# Designing a minibinder for a PAAR domain-containing protein

The target is a PAAR domain-containing protein from Gammaproteobacteria.

Target sequence: MRTIIQGKKVILVGDTTTTGGKVLSGSPLANQTQALARKGDPVFCPACKATGMISEGSTLANIAGVEIALEGHKVTCGCPDGCKLVASA

Starting binder sequence: SEREVRLHLHTMRILAAHFRRNEETLSRRGRREYLEVFEINLEEMRRMRRRNPRLRREVSEVIDIVERYLRILRQ

The predicted pose of the binder on its target:
Amino acid sequence: MRTIIQGKKVILVGDTTTTGGKVLSGSPLANQTQALARKGDPVFCPACKATGMISEGSTLANIAGVEIALEGHKVTCGCPDGCKLVASA
Amino acid sequence: SEREVRLHLHTMRILAAHFRRNEETLSRRGRREYLEVFEINLEEMRRMRRRNPRLRREVSEVIDIVERYLRILRQ
């Protein structure tokens, strides 16, 4: 179960994307195995075989000035239309 | 799992801190967004408390903070 911000689930390291990608790292602020992803965090996209980054974030919450990423936020990668974040169950 | 509960509590404390910093300058839309966020997640925290009795005190602390801010938002 996940925290919901602006109607959307927060994103963690290891979550996927609409192209089957994977969030590679997140916030280092906690001694937890599942760290919160933020705008700018790296995402591997297997469709274009490139590492892109999360290009959107929440206007309500940030960690150290960097916006928290939410489900449905855009990832800029090598694909022309990019992809979107998906919260794993 | 207890890790999932603690991650949720950590995220809620982040949201609460941002509300406190922005409280005096919130637009009508901003107040609505915090109200919605706190209400939705308060219900989930109450469920988490029932399902995780070993974490009851930790969850109750965050619930108390959120309930206080909801009282402010509803004025």

Every structure and binding outcome here comes from computation, and none has been measured.

## The faces of helices 1 and 2

Trial 1. What do the binder edits L15K and Y34F do to the starting design? L15, on helix 1, rests against target I5 and A61. Y34, on helix 2, lies against target L60 and hydrogen-bonds to its backbone.

Prediction: Computed binding goes down, and no reliable bound arrangement emerges. Lysine brings charge to a nonpolar patch, while phenylalanine lacks tyrosine's hydrogen-bonding hydroxyl, so either could be responsible. The start remains the working design, the best so far and the basis for the next trial.

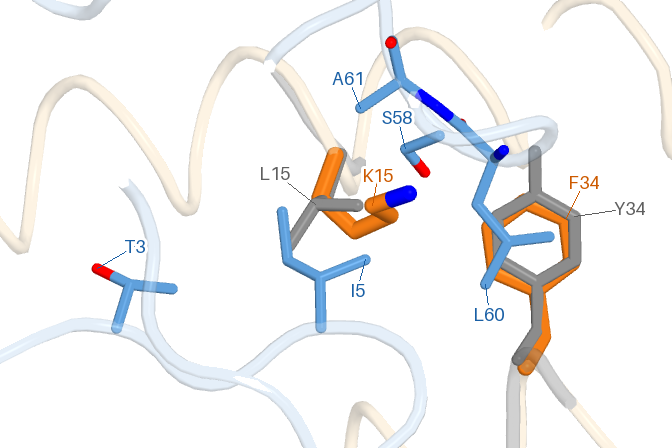
L15K and Y34F are overlaid on the earlier pose near target I5, L60 and A61, with old side chains gray, new ones orange and target residues blue. The close-ups each come from a single predicted structure, whose polar contacts are dashed; some don't hold up in repeat predictions, and the text doesn't count them.

Trial 2. What follows from N41L and E44V on helix 2? N41 hydrogen-bonds to the backbone of target I4, and E44 grazes target M1.

Prediction: The pair is predicted to weaken binding and is dropped. The binder's placement becomes uncertain. Leucine's side chain cannot make asparagine's hydrogen bond, a plausible cost, though E44V may contribute.

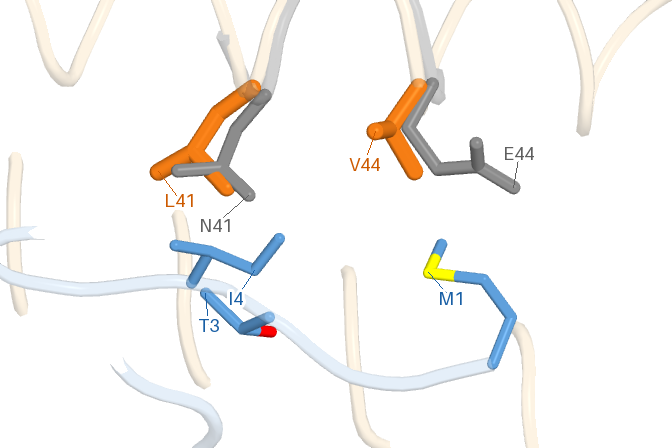
N41L and E44V are overlaid on the earlier pose beside target M1, T3 and I4.

Trial 3. How do R3M and I14T on helix 1 fare? R3 brushes target T33, while I14 sits against target I63.

Prediction: Predicted affinity decreases, so neither edit is kept. The complex cannot be modelled with confidence. The smaller, more polar threonine may suit target I63 poorly, but the two effects are not separated.

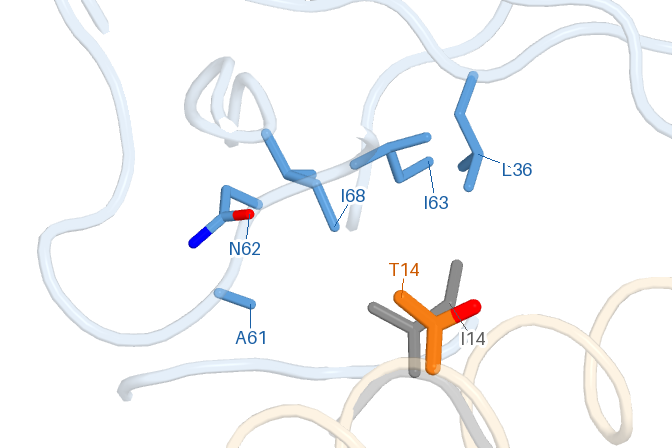
I14T appears with target L36, I63 and I68.

Trial 4. What happens with T11G on helix 1 and E33I on helix 2? T11 contacts target T3, and E33 contacts target L60.

Prediction: Computed binding falls, and the working design stands. No dependable pose is found. Glycine removes a side chain and tends to loosen helices, and branched isoleucine may fit poorly at 33; either could matter.

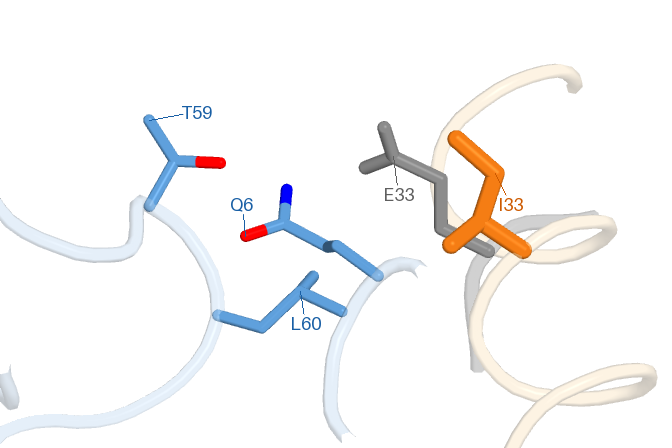
E33I is overlaid on the earlier pose near target Q6, T59 and L60.

Trial 5. What does I40E do on helix 2, where isoleucine leans on target I4?

Prediction: Predicted affinity is about the same, and the edit is not adopted. E40 only skims target I4, Q6 and G7. Binder L7 gains contact with target L36, while binder H8 loses its hydrogen bond to the backbone of target T3. The packing at 40 seems dispensable.

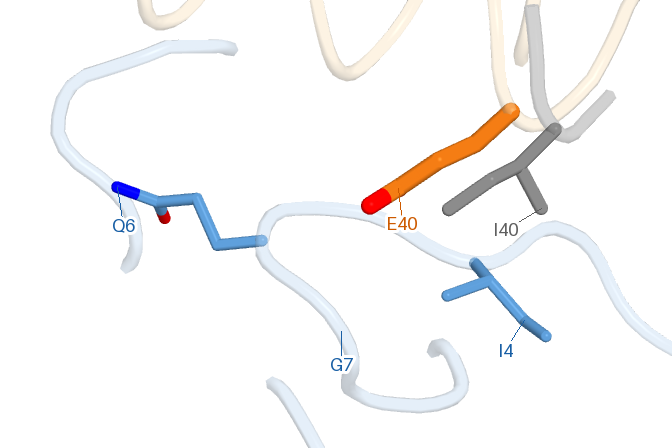
I40E is shown beside target I4, Q6 and G7.

## Helix 1 and the target loops

Trial 6. How does H18N on helix 1 affect the complex? The histidine lies against target A61.

Prediction: This edit is predicted to strengthen binding greatly, and it enters the working design. N18 keeps the contact with target A61 and adds a hydrogen bond to the backbone of target N62, although binder H8 loses its bond to the backbone of target T3. Loops often leave backbone groups exposed, and a short amide probably has the reach to pair with one here.

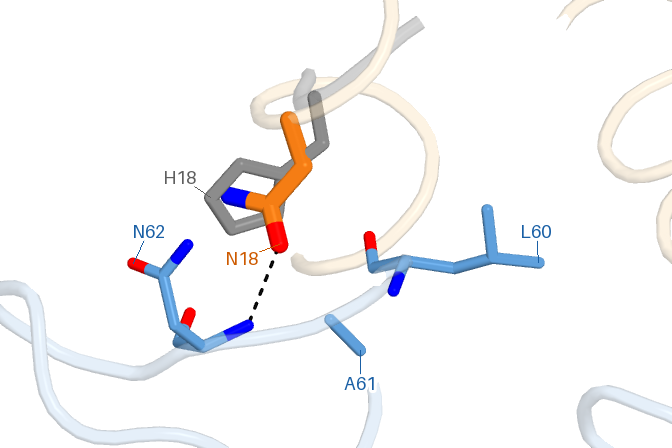
H18N is shown with target L60, A61 and N62.

Trial 7. What about N18Y, replacing the asparagine that touches target A61 and bonds to the backbone of target N62?

Prediction: Computed binding goes down, so N18 stays. Tyrosine contacts target L60, A61 and N62 and hydrogen-bonds to N62, but the backbone bond is gone. A bulky ring's wider contact apparently cannot replace it.

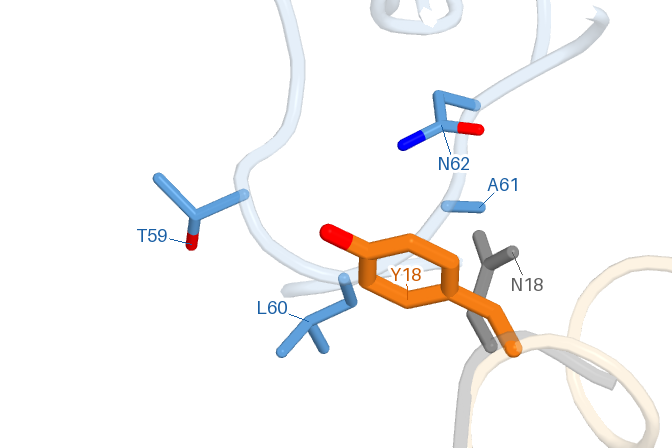
N18Y appears alongside target L60, A61 and N62.

Trial 8. What comes of R3I, near the beginning of helix 1? In the working design, R3 rests on target T33.

Prediction: There is little change in predicted affinity, and R3 is retained. Isoleucine makes only glancing contact with target T33 and Q34, suggesting that packing here contributes little.

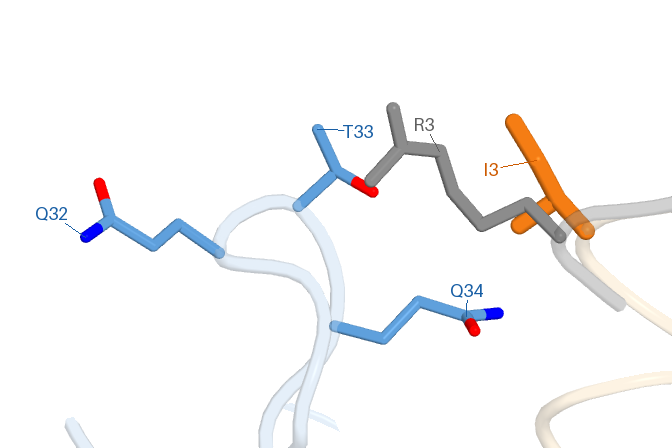
R3I is shown near target Q32, T33 and Q34.

Trial 9. What do T11N and N18M do together? T11 touches target T3, while N18 meets target A61 and bonds to the backbone of target N62.

Prediction: Predicted affinity decreases sharply, and both edits are discarded. The binder has no convincing placement. Methionine cannot reproduce the amide's hydrogen bond, and asparagine may pack less well than threonine at 11, but their shares of the loss are unknown.

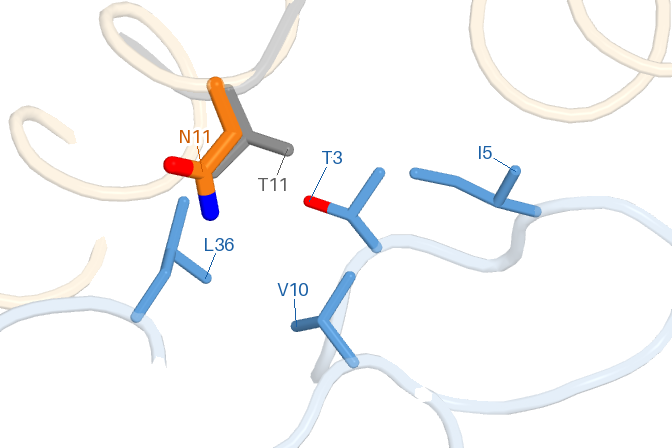
T11N is overlaid on the earlier pose among target T3, I5, V10 and L36.

Trial 10. How does helix 1 respond to E4D and T11I? E4 lightly touches target M1, and T11 sits on target T3.

Prediction: Computed binding goes up, and both edits join the working design. D4 still only grazes target M1, whereas I11 reaches target V10 and L36 as well as T3. Binder H8 also gains contact with target M1. Isoleucine plausibly fills a nonpolar hollow, though a contribution from E4D cannot be excluded.

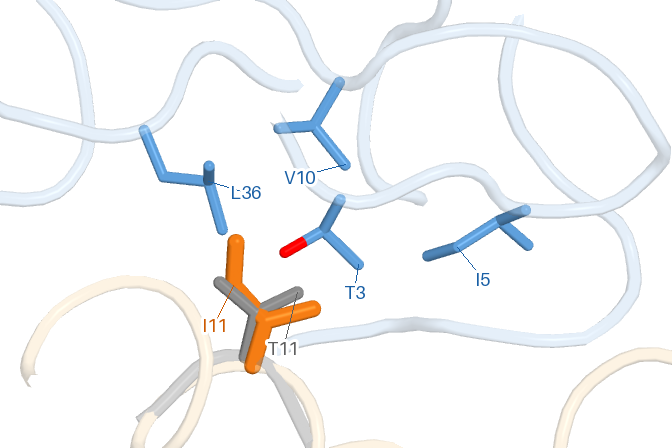
T11I appears among target T3, I5, V10 and L36.

Trial 11. What results from H10L on helix 1 with I40E on helix 2? H10 contacts target L29, and I40 now has no consistent target partner.

Prediction: Predicted affinity increases, so both edits are carried forward. L10 covers target L29 and A30, while E40 finds no lasting contact. Binder D4 gains a hydrogen bond to target Q34, and binder L7 settles against target Q34 and L36. Since I40E alone makes little difference in trial 5, leucine's nonpolar fit is the likelier cause.

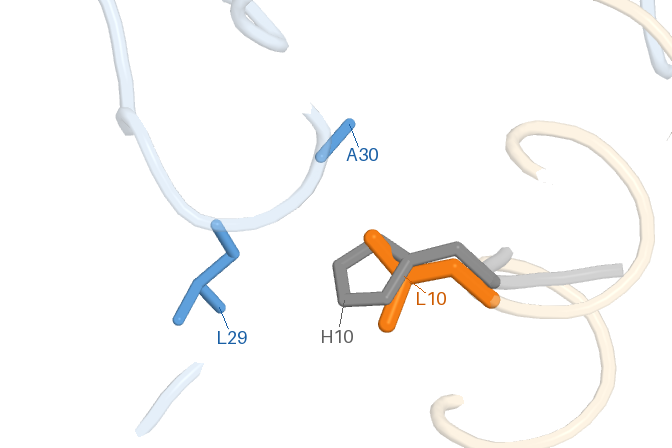
H10L is shown next to target L29 and A30.

## Around target L60 and the neighboring nonpolar patch

Trial 12. What is the effect of E33A and E44Q on helix 2? E33 lies against target L60, and E44 now rests on target M1.

Prediction: The edits are predicted to weaken binding and are set aside. Both new residues keep those partners, but binder L10 loses target A30. Removing two negative charges or shortening the side chain at 33 may matter; the contacts give no clear explanation.

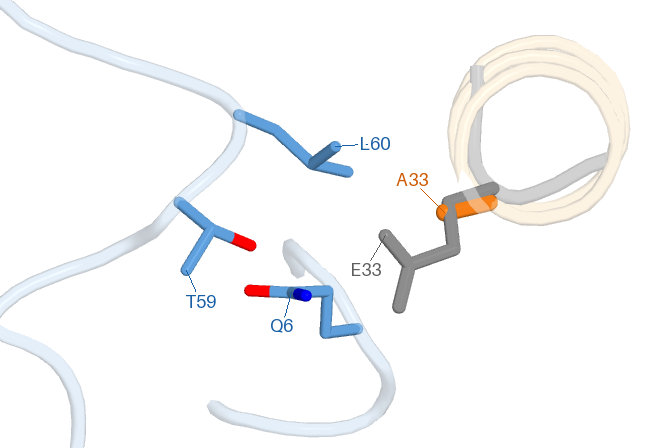
E33A appears with target Q6, T59 and L60.

Trial 13. What does I11F do on helix 1, where isoleucine contacts target T3, V10 and L36?

Prediction: Computed binding drops steeply, and I11 stays. Phenylalanine keeps those partners and adds target I68. However, binder D4 loses its bond to target Q34, and binder L7 loses target Q34 and L36. The ring may be too large for the hollow, levering the beginning of the helix away.

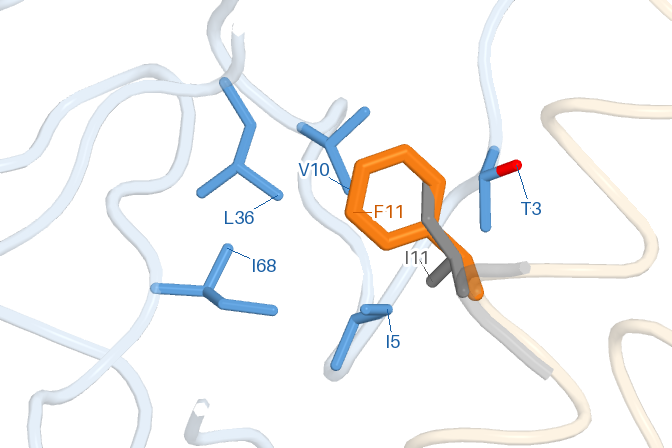
I11F is shown among target T3, V10, L36 and I68.

Trial 14. How do N18R and L70I fare? N18 now bonds to the backbones of target L60 and N62, while L70, on helix 3, has no regular contact with the target.

Prediction: Predicted affinity decreases, and neither edit is kept. R18 touches target L60 but makes neither bond, and I70 stays out of the interface. Binder I14 gains target A61 as binder L10 loses target A30. Arginine is probably too long for asparagine's role, though L70I could affect the binder's fold.

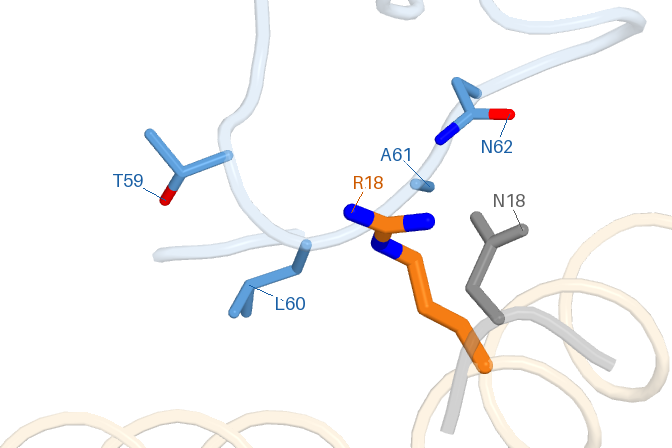
N18R appears beside target L60, A61 and N62.

Trial 15. What happens with E33W and Y34L on helix 2? Both original residues lie against target L60, and Y34 also bonds to its backbone.

Prediction: This pair is predicted to weaken binding severely, leaving the working design unchanged. No trustworthy pose results. Leucine cannot supply tyrosine's hydrogen bond, and tryptophan may crowd the loop.

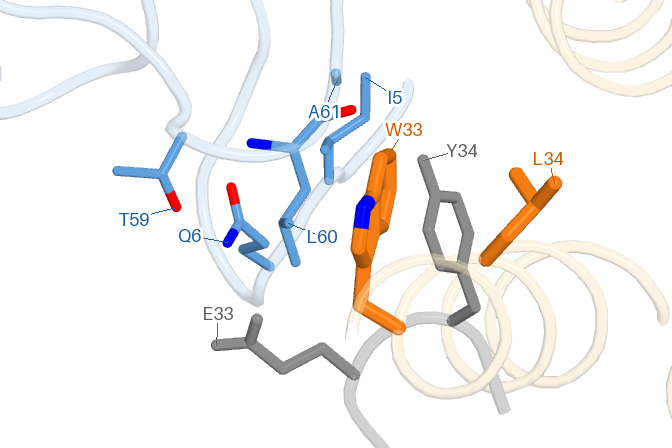
E33W and Y34L are shown near target I5, T59 and L60.

Trial 16. What do H8L and N18R do on helix 1? H8 touches and hydrogen-bonds to target T3, and N18 bonds to the backbones of target L60 and N62.

Prediction: Computed binding goes far down, and the pair is dropped. L8 touches target T3 without bonding, and R18 keeps only the bond to target L60. Binder I11 gains target I5, but binder L15 loses it, binder L7 loses target Q34, and binder Y34 loses its backbone bond. The fall exceeds that in trial 14, hinting that the polar contact of H8 matters.

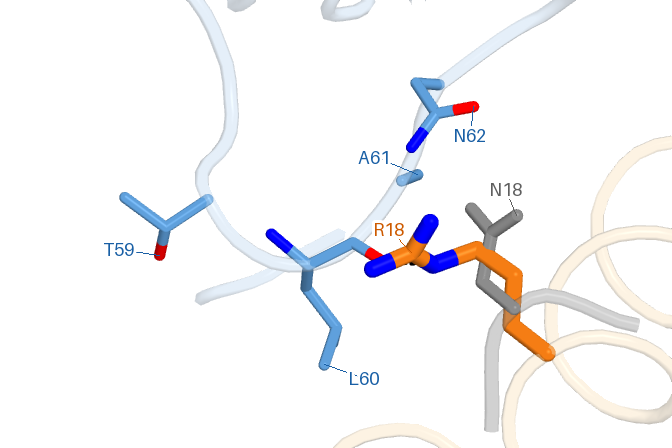
N18R is drawn with target T59, L60, A61 and N62.

Trial 17. What follows from E33D and Y34R? Both positions contact target L60, with Y34 bonding to its backbone.

Prediction: Predicted affinity declines, so E33 and Y34 remain. Both replacements still touch target L60, but its backbone loses the bonds from binder positions 34 and 18. Binder L10 and E44 lose target A30 and M1, respectively, while binder I14 gains target A61. The missing hydrogen bonds are a likely cause, though neither edit is tested alone.

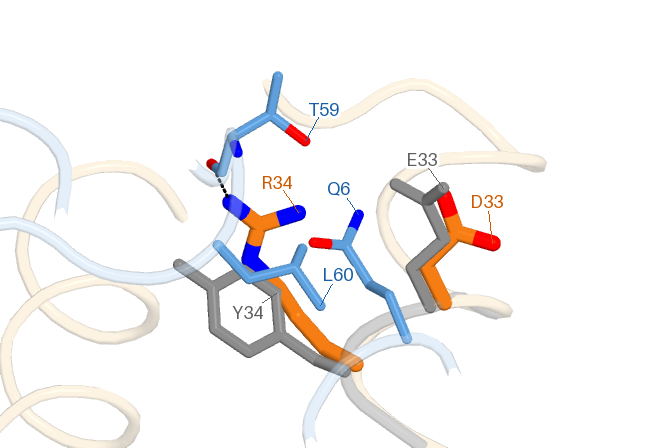
Y34R and E33D appear near target Q6, T59 and L60.

Trial 18. How does I14L on helix 1 compare? The isoleucine sits against target I63 and I68.

Prediction: Computed binding holds roughly level, and I14 is retained. Leucine keeps only target I63. Binder N18 gains contact with target L60 and trades its backbone bond to target N62 for another bond to that residue. A similarly sized nonpolar side chain seems sufficient at 14.

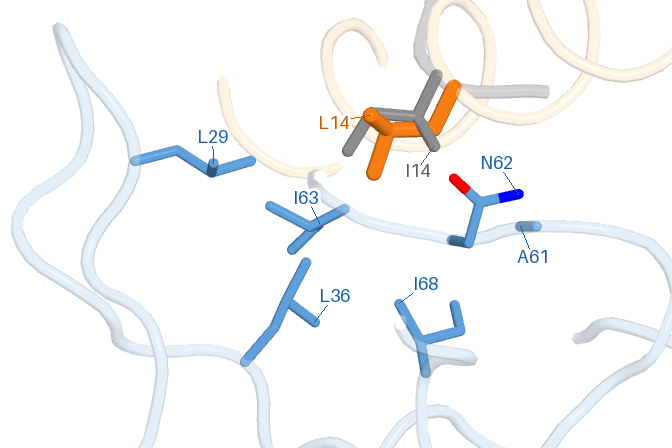
I14L is shown among target L36, N62, I63 and I68.

Trial 19. What comes of N18S and R21A on helix 1? N18 bonds to the backbones of target L60 and N62, and R21 just brushes target N62.

Prediction: Predicted affinity is essentially unchanged, and the edits are not adopted. S18 keeps the backbone bond to target N62, while A21 has no stable contact. Binder L15 and E44 lose target I5 and M1, respectively. Serine, also small and polar, appears to preserve the bond that matters most at 18.

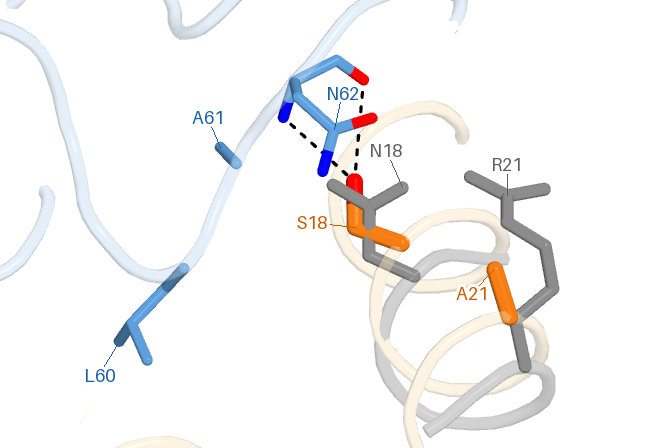
N18S and R21A appear with target L60, A61 and N62.

## The whole interface

The best design overall carries E4D, H10L, T11I, H18N and I40E. Its interface is modelled with confidence, and it is predicted to bind far more strongly than the start.

Final binder sequence: SERDVRLHLLIMRILAANFRRNEETLSRRGRREYLEVFEENLEEMRRMRRRNPRLRREVSEVIDIVERYLRILRQ

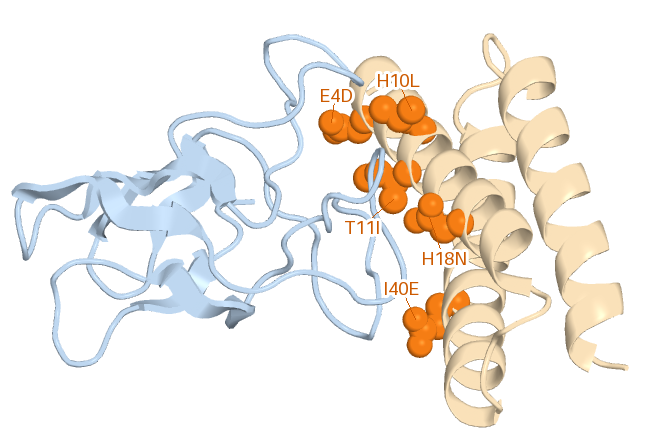
The final complex shows the target in pale blue and the binder in pale orange, with side chains that differ from the start as orange spheres.

The predictions favor a binder whose first two helices lay medium-sized nonpolar side chains against the target's loops. Leucine at binder position 10 and isoleucine at 11 are favored, each on evidence from paired edits, and either residue serves at 14. Binder L7, L15 and V37 complete this face.

Around it, the predictions favor well-placed hydrogen bonds. The clearest preference is for a small polar residue at binder position 18, asparagine or possibly serine, that reaches the backbone of target N62. Binder H8, Y34 and N41, which bond to target T3, L60 and I4, respectively, look worth keeping, as do binder E33 and E44, although all are changed only in pairs. Binder positions 3, 21 and 40 appear more tolerant.

The predictions argue against long or bulky side chains at 18 and phenylalanine at 11, even when they touch more of the target. Less certainly, they disfavor glycine or asparagine at 11, polarity at 14, charge at 15, and replacing the tyrosine at 34.